# Nanobody side-chain swaps against the accessory Sec protein Asp3

A phenylalanine on a β-strand, with aliphatic side chains and loop lysines nearby, distinguished the site studied on the target, the accessory Sec system protein Asp3 from Lactobacillaceae. All structures and outcomes here were computed, not measured, and remain plausible but untested predictions.

Target sequence: MNFEIKWYQDNSDYFFYGSKVKFNHDKSVSFRNDIMSPGTSIVRWSSKLPFQSNRILMELPLLKRNQKYQLTVDSKSIPENKFFVLITFFDRFDNKVGMEVIKNSNQEFVYLEDAYNYQIELINKGARIIEFDKLVISDSVD

Starting nanobody (VHH) binder: EVQLVESGGGLVQAGGSLRLSCVASGIDVRFNSLAWYRQPPGNERDWVATIKAEFTFYADSVKGRFTVSRDNAKNTLYLQMNSLEPEDTATYYCWDNDNQIWGQGTLVTVSS

Co-folded model of the target and the binder:
């Protein structure tokens, strides 16, 4: 499979006062925040639909437990390398059971055996500006 | 049901050290974005340090003097504060960014 994850104005969770967010015509996102503390989430995608969501579009694909996938990160920051991507895995009771830090623009991960849901976050690491295009989840290439 | 309880504050002379503790319940400290903030008397809360996944982050004013860490077995967040100065005087708060929950705070007073 090849699933593109985009940041949409009315879909993705993003929460930052003092942020300037521009949704570009090419569906990329320009994000600026000069006051956000490092380690905070910029945007979040979830495999679990919000209870009262009016949305029918899946944010994240359904993944098979114990299967390898590739995550491709098409985003950059100013200063360079001042963000990372975090995958968090949840059990059937919404307890966190694991996480995977994605530091490279293309990195393998395994969907944990105990996971029922997962989320993906873009985490600030000291960026002033982020230019985000997409994330891509694809089958692992051995 | 998430609760954060700080301790370890007190009076210390300039140049001294303190270690603050934040005992968590209702979360697992391994997985959350956890931070220390401080509020000097008559001022706003200022960010001090954050631990998220394998990363730690520090405000410029405390880099090299303060260390954030956690003990997963005790479900506890720590702030080791060295080379304390009077401007470090504040109430220190533990913060869980994922649940948007504050602790009650612990007072640190640094005297000359």
């Amino acid at each position: 499979m090849n699933f593109e994850i985009k940041w949409y104005q009315d879909n993705s969770d993003y929460f930052f006062y003092g942020s300037k967010v521009k949704f570009n015509h090419d569906k990329s996102v320009s994000f600026r925040n000069d006051i956000m503390s490092p380690g905070t989430s910029i945007v979040r995608w979830s495999s679990k639909l919000p209870f009262q969501s009016n949305r029918i579009l899946m944010e994240l694909p359904l993944l098979k437990r114990n299967q390898k996938y590739q995550l491709t990160v098409d985003s950059k920051s100013i200063p360079e390398n001042k963000f990372f991507v975090l995958i968090t895995f949840f059990d059937r009771f919404d307890n966190k059971v694991g996480m995977e830090v994605i530091k490279n623009s293309n990195q393998e991960f395994v969907y944990l055996e105990d996971a029922y849901n997962y989320q993906i976050e873009l985490i600030n690491k000291g960026a002033r500006i982020i230019e985000f295009d997409k994330l891509v989840i694809s089958d692992s290439v051995d | 049901e998430v609760q954060l309880v700080e301790s370890g504050g007190g009076l210390v002379q300039a140049g001294g050290s303190l270690r603050l503790s934040c005992v968590a319940s209702g979360i697992d400290v391994r997985f959350n974005s956890l931070a220390w903030y401080r509020q000097p008397p008559g001022n706003e809360r200022d960010w001090v340090a954050t631990i998220k996944a394998e990363f730690t982050f520090y405000a410029d004013s405390v880099k090299g003097r303060f260390t954030v860490s956690r003990d997963n077995a005790k479900n506890t967040l720590y702030l080791q504060m060295n080379s304390l100065e009077p401007e470090d005087t504040a109430t220190y708060y533990c913060w869980d960014n994922d649940n948007q929950i504050w602790g009650q705070g612990t007072l640190v007073t640094v005297s000359s």

Numbering was sequential along each chain and followed no antibody scheme. Each candidate was built on and compared with the template, the best design so far. All swaps were in the binder.

## Candidate 1

In p.Phe31Gly/p.Asn97Asp, the original CDR1 phenylalanine lay along target Lys96, Val97, Gly98 and Met99, while the CDR3 asparagine grazed target Thr40. The candidate ranked worse and was dropped. Binder Asp97 still grazed Thr40, but Gly31 only brushed target Leu86 and Met99. Losing the ring's broad contact probably contributed.

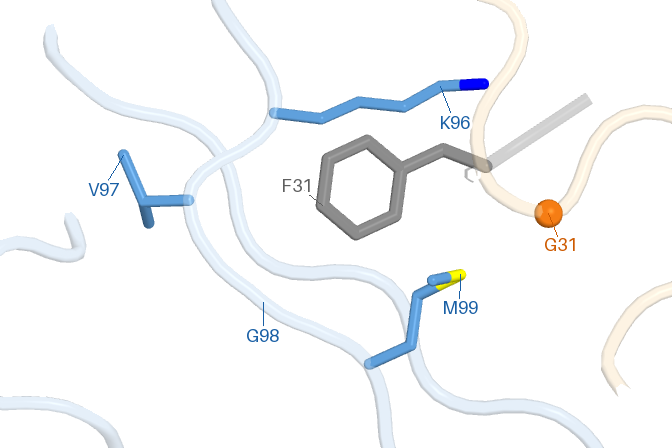
The p.Phe31Gly swap beside target Lys96 to Met99, with the old side chain gray, the new residue orange and the target blue. The close-ups each come from a single predicted structure, whose polar contacts are dashed; the description keeps to bonds found in a majority of the models.

## Candidate 2

Before p.Ala53Trp/p.Asp98Trp, the CDR2 alanine touched target Met99 and the CDR3 aspartate formed a salt bridge with target Lys96. Predicted affinity decreased, so the template stayed. The pose shifted: Trp53 met target Thr88, Phe90 and Lys96, Trp98 reached target Tyr14 and Arg44, among others, and binder Phe31 lost most of its packing. Two bulky indoles may have overfilled the original arrangement.

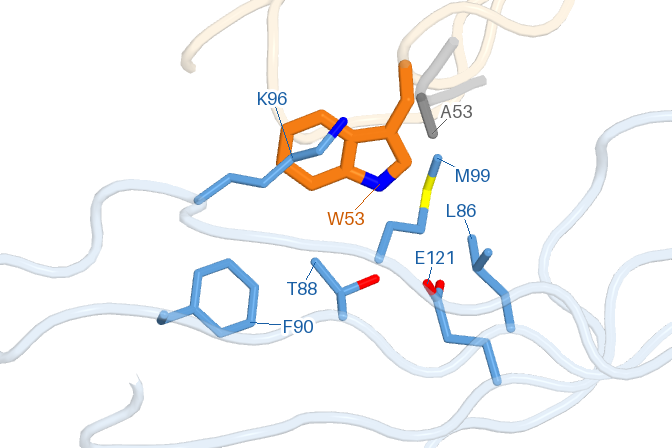
The p.Ala53Trp swap near target Thr88, Phe90, Lys96 and Met99, with the old binder overlaid on the new pose.

## Candidate 3

The pair p.Phe31Tyr/p.Asn32Glu replaced the ring covering target Lys96 to Met99 and an asparagine hydrogen-bonded to Lys96. Predicted binding was improved, and this became the template. Tyr31 preserved the packing, while Glu32 formed a salt bridge with Lys96. Charge pairing was a plausible cause, although neither swap was tested alone.

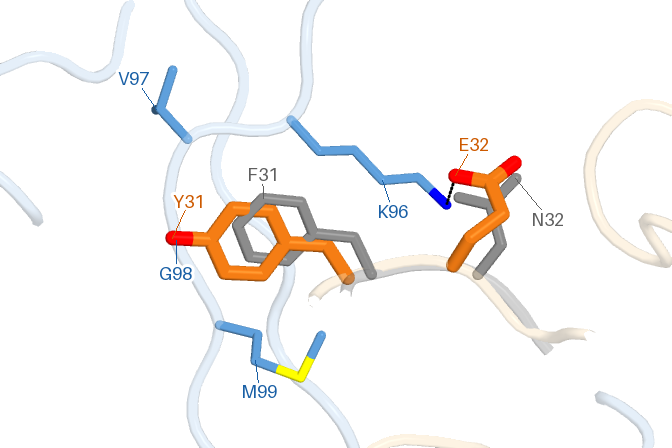
The p.Phe31Tyr/p.Asn32Glu swaps beside target Lys96, Val97, Gly98 and Met99.

## Candidate 4

The single swap p.Ala53Val enlarged the residue touching target Met99. This candidate was predicted to bind worse and was set aside. Valine packed against target Phe84, Leu86 and Val101, while binder Trp47 lost contact with target Ser37. The contacts did not clearly explain the decline.

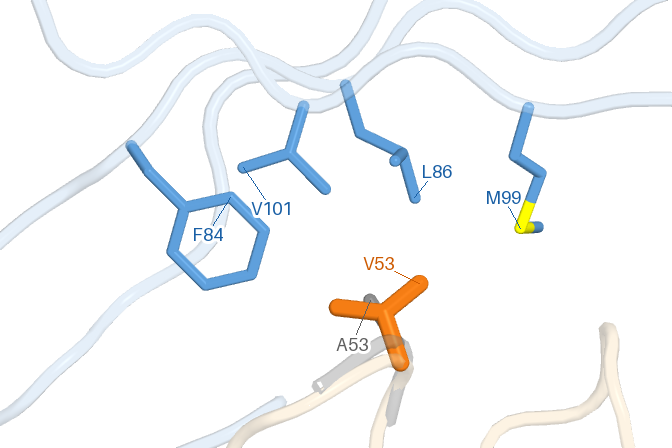
The p.Ala53Val swap among target Phe84, Leu86, Met99 and Val101.

## Candidate 5

In p.Ser33Asp/p.Phe57Ile, the CDR1 serine had grazed target Gly39, and the CDR2 ring had rested on target Pro38, Gly39 and Lys125. The candidate ranked far worse and was discarded. The model could not place it reliably, leaving no contacts to interpret. A charge near the loop, the missing ring or both may have been responsible.

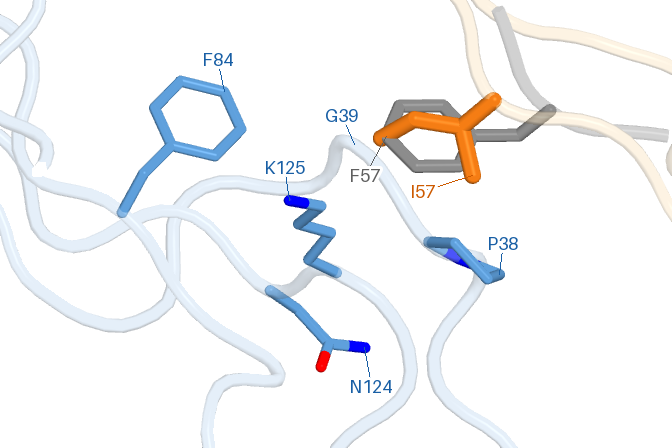
The p.Phe57Ile swap with target Pro38, Gly39, Phe84 and Lys125.

## Candidate 6

With p.Phe55Leu, a CDR2 ring touching target Phe84, Val101 and Lys125 became aliphatic. Predicted affinity decreased sharply, and the template was kept. Leucine retained only Phe84, suggesting that this position needed the reach and flat face of a ring as well as hydrophobicity.

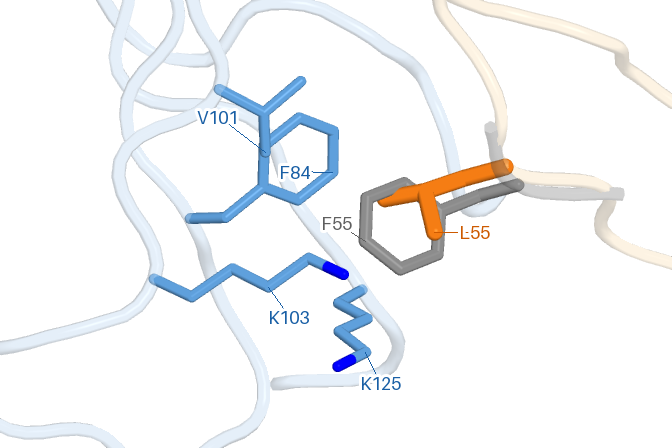
The p.Phe55Leu swap with target Phe84, Val101, Lys103 and Lys125.

## Candidate 7

The swaps p.Ala53Phe/p.Phe57Asp altered the alanine against target Met99 and the ring over target Pro38, Gly39 and Lys125. Predicted binding was greatly reduced, and neither was retained. No dependable pose emerged. Crowding at binder position 53 or lost nonpolar contact at 57 could have contributed.

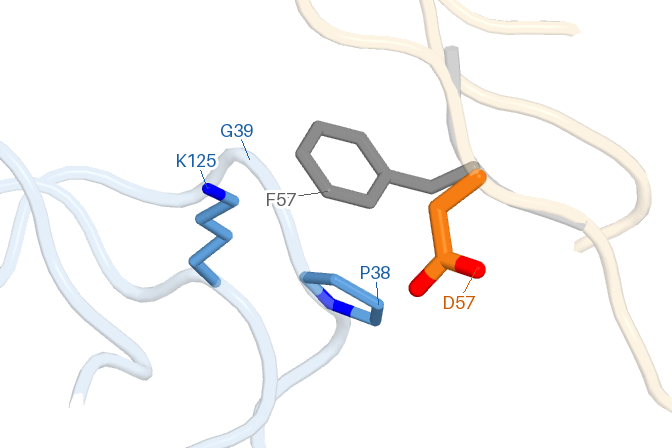
The p.Phe57Asp swap near target Pro38, Gly39 and Lys125, with the variant overlaid on the earlier pose.

## Candidate 8

In p.Lys52Phe, the outgoing CDR2 lysine packed against target Ile123. The candidate ranked better and became the template. Phe52 contacted target Gly39, Phe84, Leu86 and Ile123, so a ring probably suited this nonpolar patch better than a flexible, charged chain. Binder Ser33 also gained a hydrogen bond to the Gly39 backbone, and binder Asp98 a salt bridge with target Arg44.

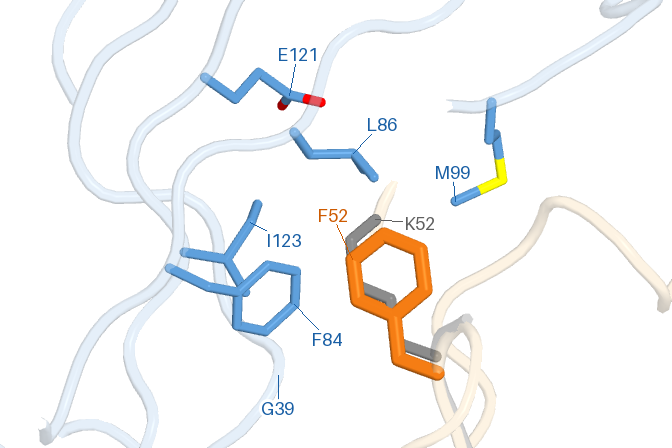
The p.Lys52Phe swap among target Gly39, Phe84, Leu86 and Ile123.

## Candidate 9

Before p.Ala53Val/p.Asn99Thr, the alanine only skimmed target Met99 and Val101, and the CDR3 asparagine had no stable target contact. Predicted binding was essentially unchanged, and the template stood. Val53 packed against target Phe84 and Val101, while binder Thr99 found no steady partner. The added packing brought no evident net benefit.

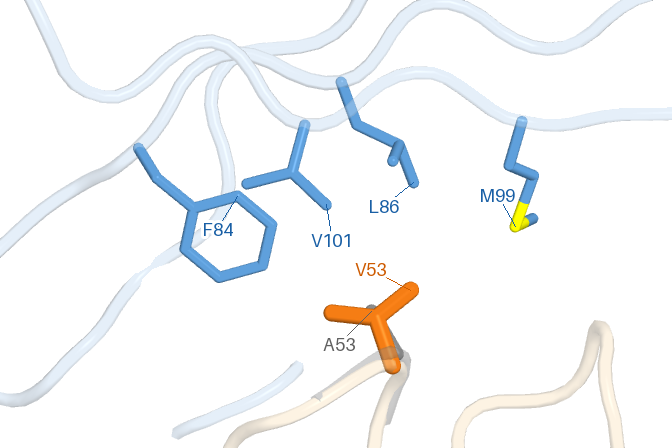
The p.Ala53Val swap beside target Phe84, Leu86, Met99 and Val101.

## Candidate 10

The pair p.Tyr31Lys/p.Asp98Glu replaced a tyrosine that covered target Lys96 to Met99 and hydrogen-bonded to the Val97 backbone. It also lengthened an aspartate that bridged target Arg44 and Lys96 near the like-charged target Glu121. The candidate was predicted to bind much worse and was dropped. In a different pose, both new residues engaged target Lys103, suggesting that one or both originals had helped orient the binder.

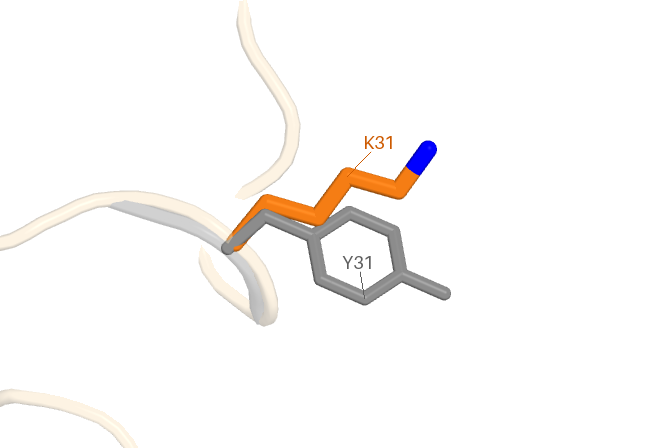
The p.Tyr31Lys swap, with the old binder overlaid on the new pose and no target residue close enough to draw.

## Candidate 11

In p.Ala53Met/p.Phe57Ile, the alanine had brushed target Met99 and Val101, and the ring had lain against target Pro38 and Lys125. The candidate ranked far worse, leaving the template in place. Both replacements packed against those same partners, but binder Tyr31 lost target Val97 and binder Phe52 lost target Gly39. The altered shapes may have unsettled neighboring contacts.

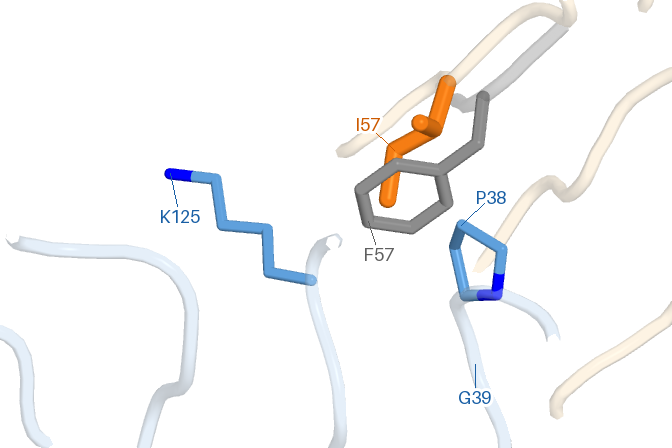
The p.Phe57Ile swap beside target Pro38, Gly39 and Lys125.

## Candidate 12

The swaps p.Glu54Gln/p.Phe57Leu removed a CDR2 charge paired with target Lys103 and the ring against target Pro38 and Lys125. Predicted affinity decreased greatly, and neither was kept. Leu57 held both contacts, but Gln54 merely grazed target Val101 and Lys103, and binder Asp98 lost target Arg44. The broken salt bridges probably mattered, although every candidate lacking Phe57 had fared much worse, always alongside another swap.

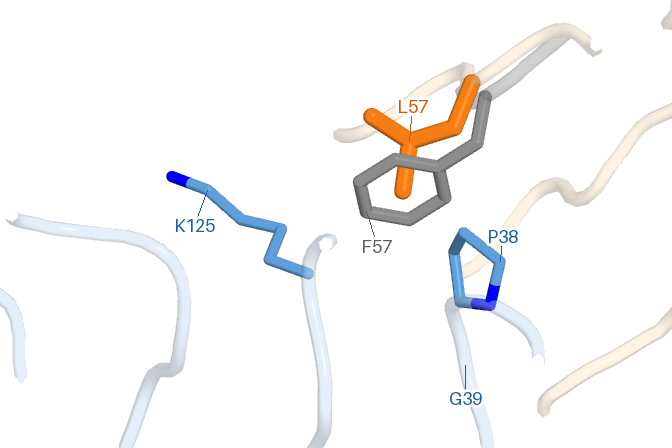
The p.Phe57Leu swap beside target Pro38, Gly39 and Lys125.

## Candidate 13

Two rings were exchanged in p.Tyr31Arg/p.Phe52Ala: one along target Lys96 to Met99, the other against target Gly39, Phe84, Leu86 and Ile123. Predicted binding was reduced, and the template remained. Arg31 hydrogen-bonded to Lys96 and packed against it and Val97, whereas Ala52 made only glancing contact with Gly39 and Phe84. Diminished nonpolar coverage was a likely cause.

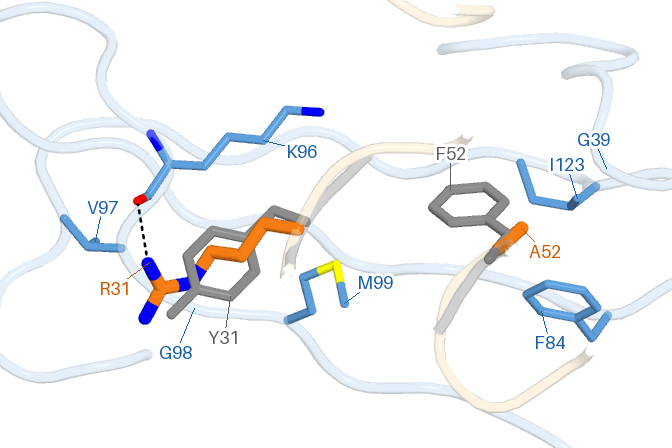
The p.Tyr31Arg/p.Phe52Ala swaps with target Gly39, Phe84, Lys96 to Met99 and Ile123.

## Candidate 14

In p.Tyr31Asp/p.Phe52Met, the same rings, on the target's Lys96 to Met99 stretch and Phe84 patch, were replaced. This candidate ranked far worse and was discarded. The pose moved, bringing the Asp31 backbone to target Lys103 and Met52 to target Phe84 and Val101. Binder Glu32 and Glu54 lost their salt bridges, suggesting that the rings had helped keep those charges aligned.

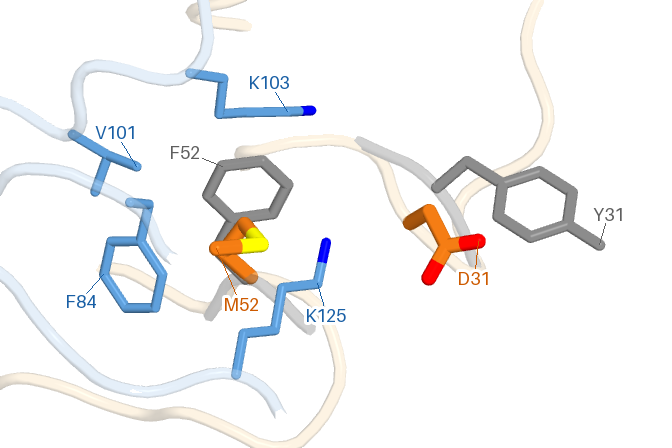
The p.Tyr31Asp/p.Phe52Met swaps near target Phe84, Val101, Lys103 and Lys125, with the old binder overlaid on the new pose.

## Candidate 15

Before p.Asp28Arg/p.Ala53Val, the CDR1 aspartate had no lasting target contact, and the alanine lightly touched target Met99 and Val101. The candidate was predicted to bind better and became the template. Arg28 hydrogen-bonded to the target Lys96 backbone, and Val53 packed against target Phe84 and Val101. Valine had not helped in candidates 4 or 9, so arginine seemed the likelier contributor, though it was never tested alone.

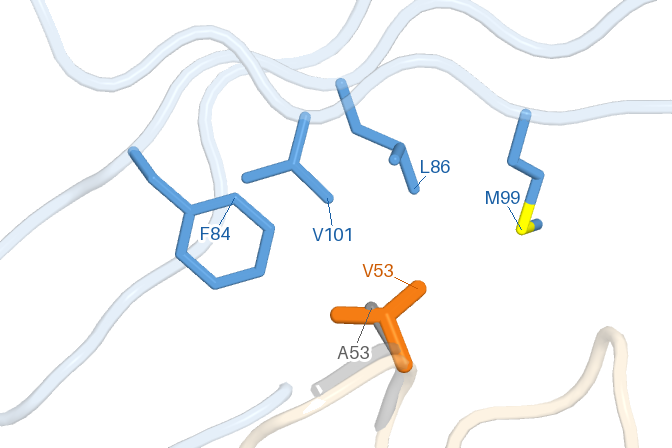
The p.Ala53Val swap with target Phe84, Leu86, Met99 and Val101.

## Candidate 16

The swap p.Phe52Gly removed the ring contacting target Gly39, Phe84, Leu86, Met99 and Ile123. Predicted binding was greatly reduced, and the template was retained. Glycine made no stable contact, binder Val53 left target Phe84 and Val101, and binder Tyr31 lost its hydrogen bond to target Val97. The ring had apparently both filled the patch and supported its neighbors.

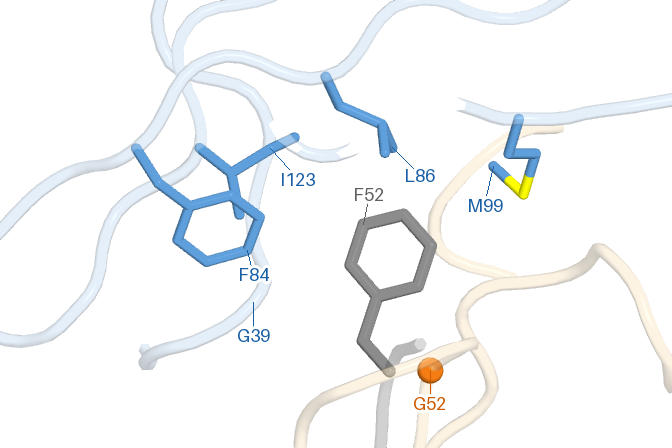
The p.Phe52Gly swap among target Gly39, Phe84, Leu86, Met99 and Ile123.

## What the predictions favored

Candidate 15 was best overall, carrying p.Asp28Arg/p.Phe31Tyr/p.Asn32Glu/p.Lys52Phe/p.Ala53Val. It ranked far better than the starting nanobody, with a confidently modelled interface.

Final sequence: EVQLVESGGGLVQAGGSLRLSCVASGIRVRYESLAWYRQPPGNERDWVATIFVEFTFYADSVKGRFTVSRDNAKNTLYLQMNSLEPEDTATYYCWDNDNQIWGQGTLVTVSS

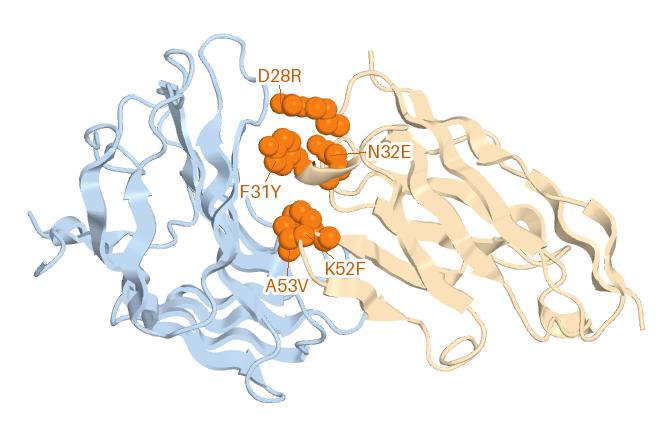
The final complex, with the target pale blue, the binder pale orange and side chains differing from the start as orange spheres.

The predictions favored aromatic binder residues over the target's nonpolar surface. Single swaps supported Phe52 against target Phe84, Leu86 and Ile123, and Phe55 against target Phe84 and Val101. Paired swaps suggested keeping a ring at 31, along target Lys96 to Met99, and at 57, against target Pro38 and Lys125.

Around this core, the favored design paired binder Glu32 with target Lys96, Glu54 with target Lys103, and binder Asp98 with target Arg44 and Lys96. Binder Arg28, Tyr31, Ser33 and Thr50 hydrogen-bonded to the target backbone. Position 53 appeared to suit alanine or, depending on context, valine.

The predictions argued against trading the four rings for small, aliphatic or charged residues and, less directly, against bulk at 53 or replacing the acids at 54 and 98. New contacts did not improve predicted binding when established packing was given up to make them.